# Antibody substitutions against a Clostridium DUF1450 protein

The target is a DUF1450 domain-containing protein from Clostridium: MSKKVSFCMCNEGYEKLMEKVKEIHGDFVITENKCIGVCNLCGYKYIARVDGKLIESEDIEEAYNLIEASIRA

The starting binder is an antibody Fv with heavy and light variable domains: VH: EVQLVQSGAEVKKPGASVKVSCKASGYSFTTYHMHWVRQAPGQGLEWIGGINPGNGKTYYRRKFQGRVTMTADTSTSTVYMELSSLRSEDTAVYYCARIVLDVELQVSAMGYWGQGTLVTVSS VL: DVQVTQSPSSLSASVGDRVTITCRSSQSITRQSISSTLSWYLHKPGKAPQLLIYDTSTRASGVPDRFSGSGSGTDFTLTISSLQPEDFATYYCLQEYFLTDTFGQGTKVEIK

This is the structural model for those sequences.
Amino acid sequence: MSKKVSFCMCNEGYEKLMEKVKEIHGDFVITENKCIGVCNLCGYKYIARVDGKLIESEDIEEAYNLIEASIRA
Amino acid sequence: EVQLVQSGAEVKKPGASVKVSCKASGYSFTTYHMHWVRQAPGQGLEWIGGINPGNGKTYYRRKFQGRVTMTADTSTSTVYMELSSLRSEDTAVYYCARIVLDVELQVSAMGYWGQGTLVTVSS
Amino acid sequence: DVQVTQSPSSLSASVGDRVTITCRSSQSITRQSISSTLSWYLHKPGKAPQLLIYDTSTRASGVPDRFSGSGSGTDFTLTISSLQPEDFATYYCLQEYFLTDTFGQGTKVEIK
Repeated sequence: MSKKVSFCMCNEGYEKLMEKVKEIHGDFVITENKCIGVCNLCGYKYIARVDGKLIESEDIEEAYNLIEASIRA
Repeated sequence: EVQLVQSGAEVKKPGASVKVSCKASGYSFTTYHMHWVRQAPGQGLEWIGGINPGNGKTYYRRKFQGRVTMTADTSTSTVYMELSSLRSEDTAVYYCARIVLDVELQVSAMGYWGQGTLVTVSS
Repeated sequence: DVQVTQSPSSLSASVGDRVTITCRSSQSITRQSISSTLSWYLHKPGKAPQLLIYDTSTRASGVPDRFSGSGSGTDFTLTISSLQPEDFATYYCLQEYFLTDTFGQGTKVEIK
């Protein structure tokens, strides 16, 4: 099964992070969700989930690297 | 246990505004979105919109854009929905609903509901 | 906005009958990059709505296994395998698409 990378549409800056993640070569799908269960972080961290595992960082490059690592694991 | 307790019934005249409250307890208030749904007499359920209480971001069904305002007060764990320029067709029972998240499937749905608030608009 | 149409609008059935309700979406629920989910709710007079099924086929906690959901693309089905007296209610499908949720118009199930 392909891994699922989920973004929160209410997360500040998620579109820019999502565009970076789309460039990763691999077997995964991206979803855009209203909520991924950490709305308290939506205003000041980049957030995503990879097969339900939470990724969070104040830094977009760190968030990208964590997502890529989780896709490859 | 998750509980959503709404404010009491309101009677309003056309052109007025109404502000309905939904006080949440039993969970971390800022973690999950809150939605509002209404049902007019003899009609089906109608989704109005929702709010992210973590950052205050709102999203509304187009037909309510410009007339509805949703806010969240984290100090009281309360979400408010204000509907302005009321008309007789706004007479309905208004429900707040908290989403539930299935982390395994990465999907959400409206799993917890308030008791409903009747708003009557009559001249 | 997405249009969601249920069929039938109402039905009458006996205890023990198999009941099937369908839900059709007008467009766009098959886009892979956008979360698009379908759920089913039950609503009885004087009570708050109750979640039955989410993500097409997953039963919410406490929902009896006589309720099942299926479907894909634009066509979805709720089935009640053996109707019980407490199942008289109005049933709604709900489609999430982008930031918008859209209810179907409802199906009233009456028990003889």

The site centers on target loop residues M9, C10 and K34 through G37, together with neighboring C39 and N40. It extends to strand residues such as K4, S6 and E32, and to the target's loop at G52.

Numbering runs sequentially along each chain and follows no antibody scheme. All structures and binding effects here are computed predictions, not measurements. Each design is made from the running best, initially the starting binder.

## 1. Heavy L101K

Heavy L101, in CDR-H3, rests against target I36, and lysine puts a positive charge at this hydrophobic contact. The model's output for the substitution is impaired binding. The variant cannot be placed reliably, so its contacts are unknown. A likely cause is the cost of stripping water from a charged group beside a nonpolar side chain. Leucine stays.

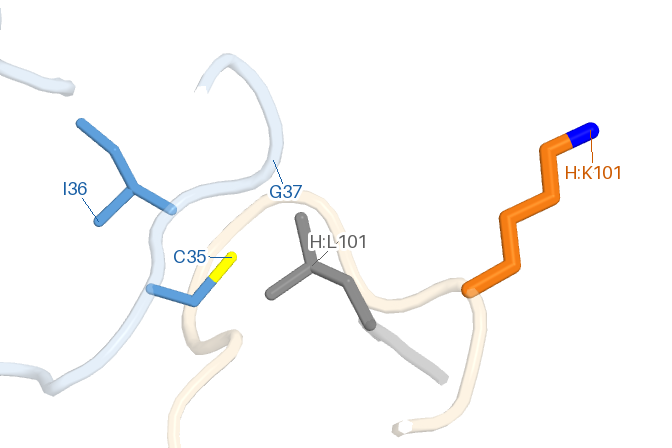
Heavy L101K laid onto the earlier pose, with the old side chain gray, the new one orange, and target C35, I36 and G37 blue. Dashes in these pictures mark polar contacts in a single prediction; the discussion ignores those that don't recur across predictions.

## 2. Light E96R

Light E96, in CDR-L3, lies against target K34. Introducing arginine, which reverses the charge, is predicted to lower binding. No dependable complex emerges, but repulsion between the arginine and the target's lysine is a reasonable inference. Glutamate is retained.

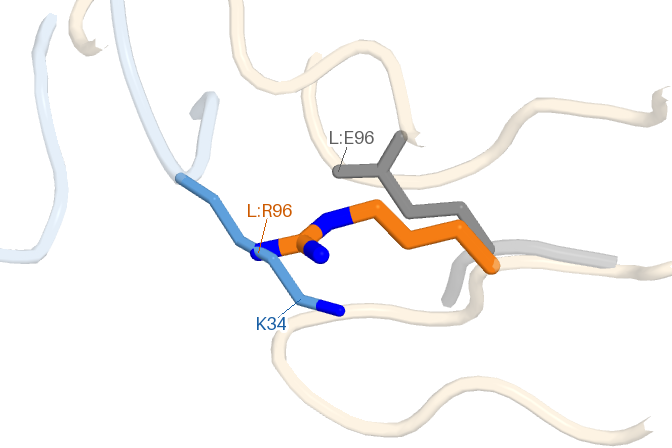
Light E96R laid onto the earlier pose, beside target K34.

## 3. Heavy K57E

Heavy K57, in CDR-H2, hydrogen-bonds to the backbone of target M9 and touches target C10. Relative to the running best, glutamate here weakens the predicted association. Its placement is too uncertain to assign contacts. A negative charge may be unwelcome near the backbone carbonyl oxygens of this target loop. Lysine stays.

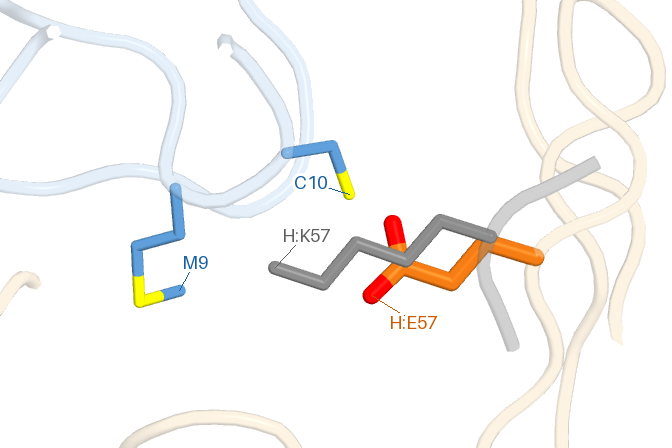
Heavy K57E with target M9 and C10.

## 4. Heavy L101F + light F98Y

Heavy L101 contacts target I36, while light F98, in CDR-L3, only grazes target M9 and K34. One substitution adds an aromatic ring and the other a hydroxyl. The predicted effect on binding is favorable, and this design becomes the running best.

Heavy F101 spreads across target C35, I36, G37 and R49, and the backbone of light Y98 hydrogen-bonds to target K34. Elsewhere, light E96 now forms a salt bridge with that lysine, and heavy Q106 gains a hydrogen bond to the backbone of target G52. Broader packing and better polar pairing may both help, but neither substitution can be credited alone.

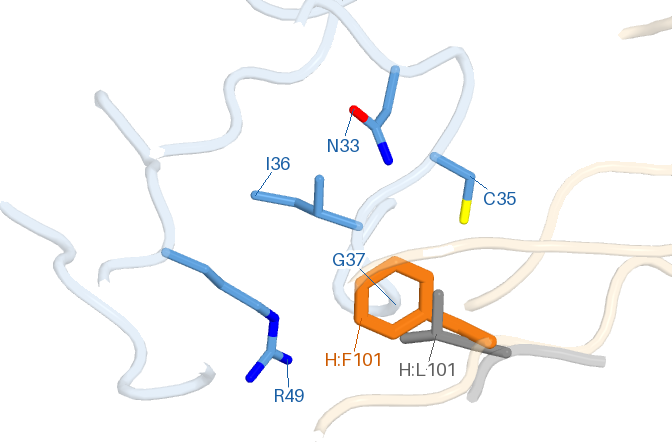
Heavy L101F with target N33, C35, I36, G37 and R49.

## 5. Heavy Y59W

Heavy Y59, in CDR-H2, sits against target C10 and K34. Should the binder carry tryptophan here, its affinity is expected to fall. The larger ring reaches the same residues, and although light E96 gains packing against target K34, light Y98 loses its backbone hydrogen bond to it. The extra bulk may disturb the arrangement around that lysine. Tyrosine stays.

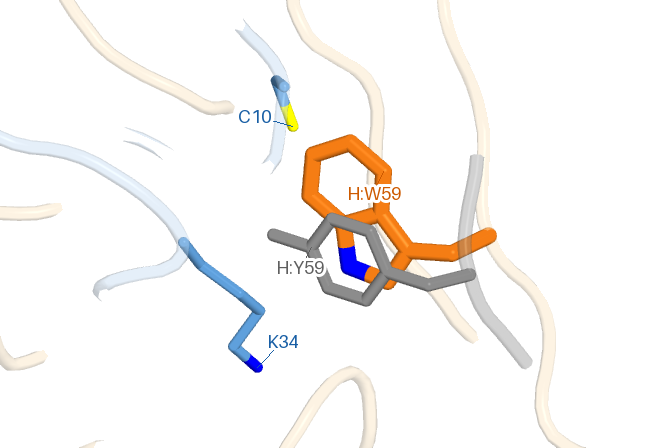
Heavy Y59W with target C10 and K34.

## 6. Light D101Q

Light D101, in CDR-L3, forms a salt bridge with target K34. Glutamine is also polar, but longer and uncharged. The model's output is greatly impaired binding, with no trustworthy pose to inspect. Together with light E96R, this suggests that the target's lysine needs negative partners. Aspartate is retained.

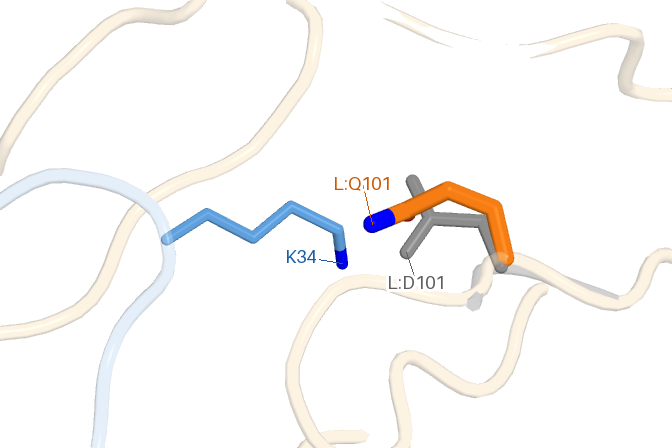
Light D101Q laid onto the earlier pose, beside target K34.

## 7. Light Y98R

Light Y98 hydrogen-bonds to target K34 through its backbone. Introducing a flexible, positive arginine is predicted to raise binding greatly, and the design becomes the running best.

Light R98 forms a salt bridge with target E32 in place of the earlier bond. Notice that the substitution does two things: it adds a charge and removes an aromatic ring. This comparison alone cannot tell us which matters.

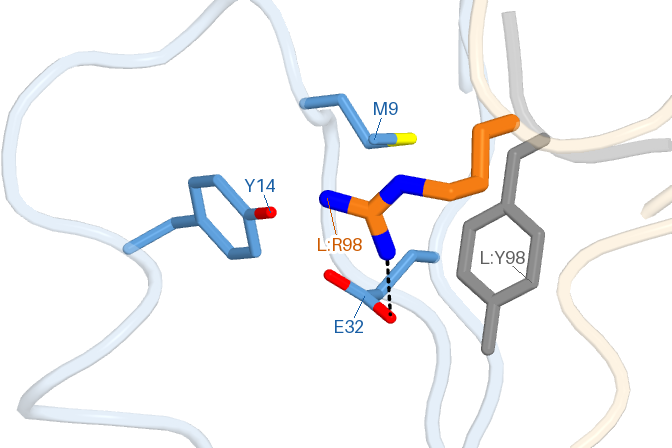
Light Y98R with target M9, Y14 and E32.

## 8. Heavy K57W + heavy I99F

In the running best, heavy K57 touches target C10, and heavy I99, in CDR-H3, touches target C35. Making both aromatic greatly weakens the predicted association. Heavy W57 reaches target M9 and C10, while heavy F99 reaches target K34 and C35. Despite their wider reach, one or both rings may crowd the site; their effects cannot be separated. Neither is kept.

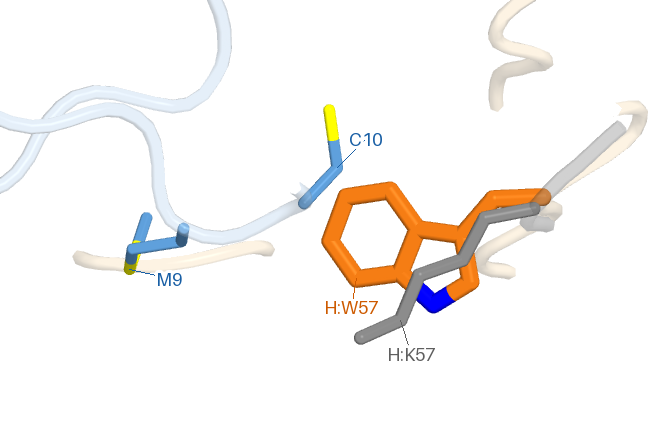
Heavy K57W with target M9 and C10.

## 9. Heavy G54N

Heavy G54, in CDR-H2, makes only glancing contact with target C39 and N40. For asparagine here, the predicted effect on binding is strongly unfavorable.

Heavy N54 lies against both residues and hydrogen-bonds to the backbone of target C39, but heavy N52 loses its contacts with target C10 and C39. Glycine permits backbone shapes and close approaches that other residues find difficult, so replacing it may distort the loop. Glycine stays.

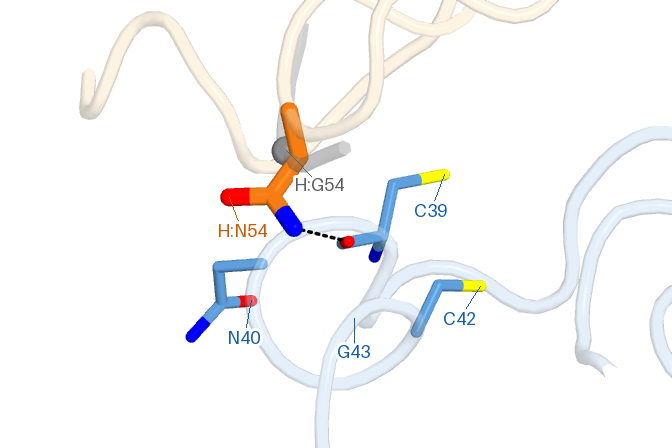
Heavy G54N with target C39, N40, C42 and G43.

## 10. Heavy Y32N

Heavy Y32, in CDR-H1, covers target G37. Should the binder carry the smaller asparagine, its affinity is expected to fall. Heavy N32 merely brushes target C35, G37 and C39, and heavy N52 loses contact with target C10. Glycine leaves the backbone open to a flat ring, whose coverage asparagine probably cannot match. Tyrosine is retained.

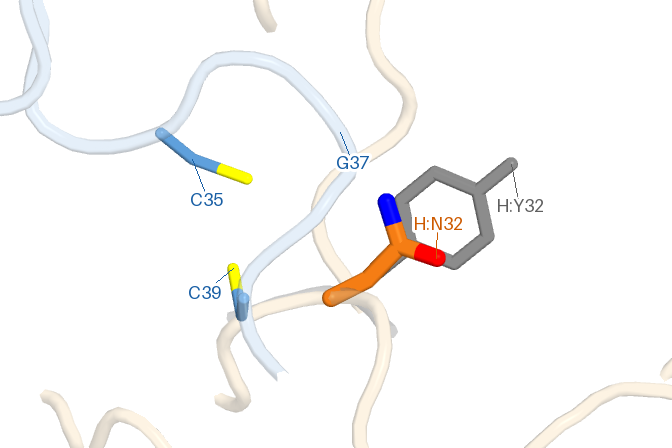
Heavy Y32N with target C35, G37 and C39.

## 11. Heavy N52L

Heavy N52, in CDR-H2, nestles against target C10 and C39. Leucine replaces its planar amide with a branched hydrocarbon. The model's output is greatly impaired binding.

Heavy L52 keeps both contacts and adds target C42. However, heavy Y32 leaves target G37, and heavy Q106 loses its hydrogen bond to the backbone of target K4 and its packing against target S6. Such scattered losses suggest that leucine shifts how the whole binder sits. Asparagine stays.

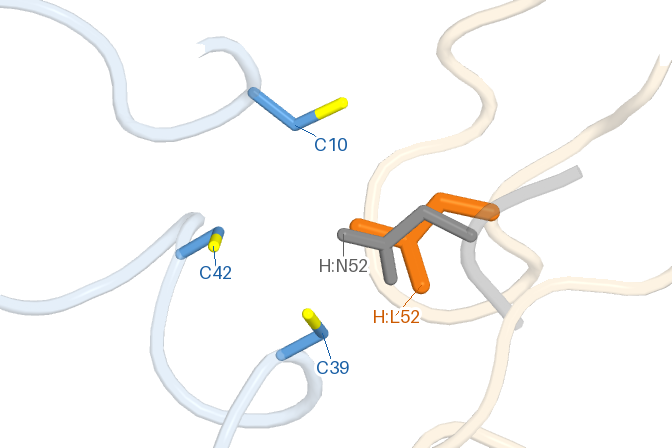
Heavy N52L with target C10, C39 and C42.

## 12. Heavy H33F

Heavy H33, in CDR-H1, rests against target K34 and C35. Introducing phenylalanine is predicted to raise binding, and this design becomes the running best.

Heavy F33 touches the same residues, while heavy Q106 loses a backbone hydrogen bond to target N33, so the contacts do not explain the gain. Perhaps a nonpolar ring is easier than histidine to bury against the cysteine and the lysine's hydrocarbon stem.

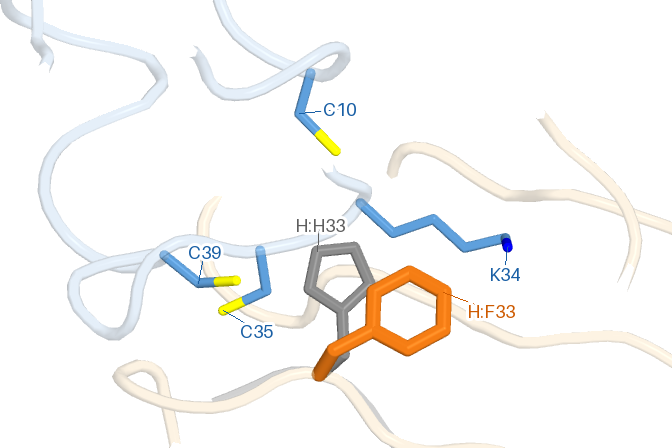
Heavy H33F with target C10, K34, C35 and C39.

## 13. Light Q32Y

Light Q32, in CDR-L1, skims target D27, F28, V29 and I30. Relative to the running best, tyrosine leaves the predicted association essentially unaltered. The ring settles against target V29, but this contact may be too peripheral to matter. The substitution is not carried forward.

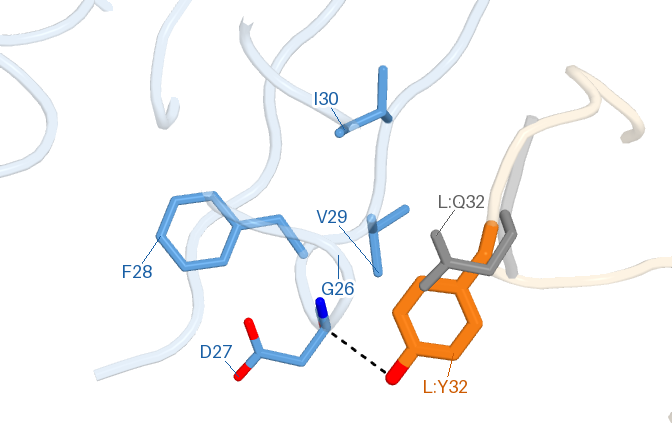
Light Q32Y with target G26, D27, F28, V29 and I30.

## 14. Heavy V107I

Heavy V107, in CDR-H3, scarcely reaches target K4, and isoleucine lengthens it by one carbon. The prediction is no appreciable effect on binding. Heavy I107 remains just as marginal a contact, which probably explains the result. Valine stays.

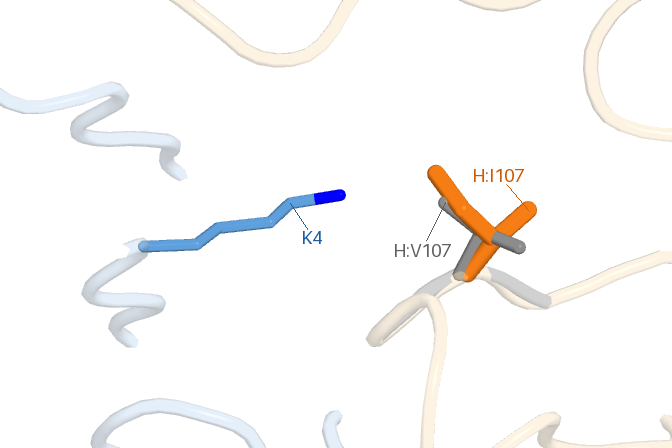
Heavy V107I with target K4.

## 15. Light R98G

Light R98 forms the salt bridge with target E32. Should the binder carry glycine, with no side chain, its affinity is expected to hold about steady.

Light G98 loses the bridge and only grazes target M9 and K34. The bridge therefore seems dispensable, and the gain from light Y98R may owe more to removing the aromatic ring than to adding a charge. The running best keeps arginine.

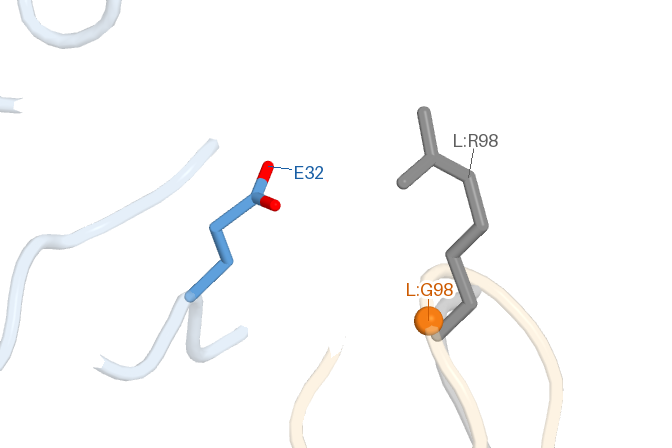
Light R98G with target E32.

## 16. Light R31S

Light R31, in CDR-L1, leans on target V29. The model's output for the short, neutral serine is essentially unaltered binding. Light S31 has no consistent target contact, and light S35 loses its packing against target E32. As with light Q32Y, this edge of the site appears to contribute little. Arginine stays.

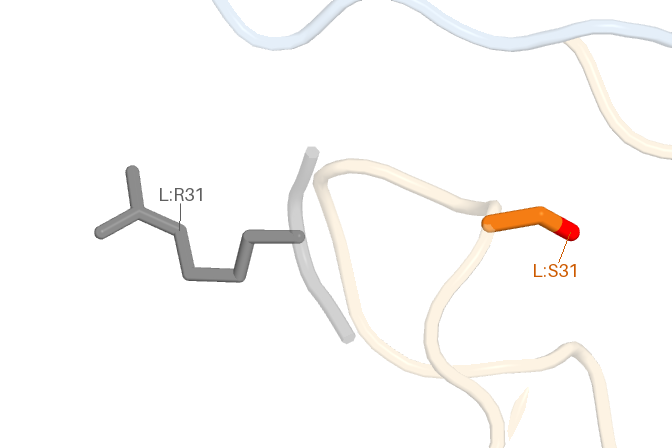
Light R31S, with the old binder laid onto the new pose and no target residue close enough to draw.

## 17. Heavy Y32F + heavy K57P

Heavy Y32 covers target G37, while heavy K57 touches target C10 and hydrogen-bonds to the backbone of target M9. Introducing phenylalanine and proline together is predicted to leave binding about intact.

Heavy F32 and P57 preserve the packing. The hydrogen bond disappears, and heavy N55 gains contact with target G43. Neither the tyrosine's hydroxyl nor the lysine's charge seems essential, although opposing effects could cancel. The pair is not kept.

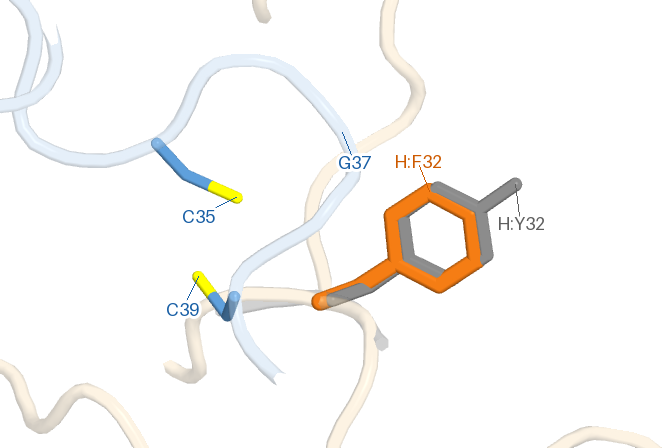
Heavy Y32F with target C35, G37 and C39.

## 18. Heavy T30I

Heavy T30, in CDR-H1, touches target N40, and their backbones share a hydrogen bond. Relative to the running best, isoleucine does not appreciably alter the predicted association. Both interactions persist, probably because the bond needs no particular side chain and isoleucine branches much as threonine does. Threonine stays.

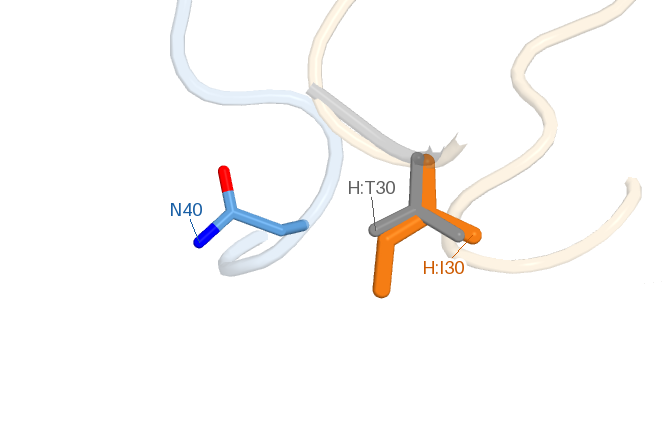
Heavy T30I with target N40.

## What this target wants from a binder

The overall best is design 12: VH: EVQLVQSGAEVKKPGASVKVSCKASGYSFTTYFMHWVRQAPGQGLEWIGGINPGNGKTYYRRKFQGRVTMTADTSTSTVYMELSSLRSEDTAVYYCARIVFDVELQVSAMGYWGQGTLVTVSS VL: DVQVTQSPSSLSASVGDRVTITCRSSQSITRQSISSTLSWYLHKPGKAPQLLIYDTSTRASGVPDRFSGSGSGTDFTLTISSLQPEDFATYYCLQEYRLTDTFGQGTKVEIK

It differs from the start by heavy H33F + heavy L101F + light F98R. It is predicted to bind far better, and its interface is modelled with confidence.

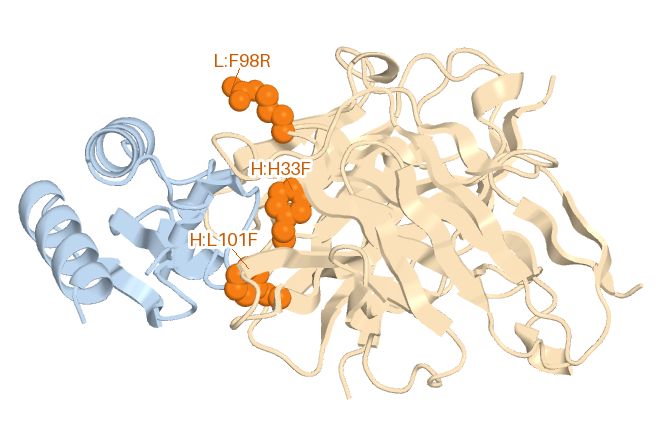
The whole final complex, with the target pale blue, the binder pale orange, and side chains that differ from the start as orange spheres.

The predictions favor acidic partners for target K34, supplied by light E96 and D101. Along target K34 through G37, they favor aromatic rings: phenylalanine at heavy 33, tyrosine or possibly phenylalanine at heavy 32, and probably phenylalanine at heavy 101, though that arrives only as part of a pair. Near target C10 and C39, they favor compact heavy N52 and G54, with tyrosine over tryptophan at heavy 59. At light 98, arginine and glycine serve about equally, so avoiding a ring may be what counts.

The predictions discourage removing either acid, placing lysine at heavy 101 or glutamate at heavy 57, and putting large rings at heavy 57 and 99 together. Heavy 30 and 107 and light 31 and 32 tolerate the substitutions tried without benefiting. Above all, the predictions favor preserving the fit around the target's cysteines and K34, where an added contact can come with weaker modelled binding.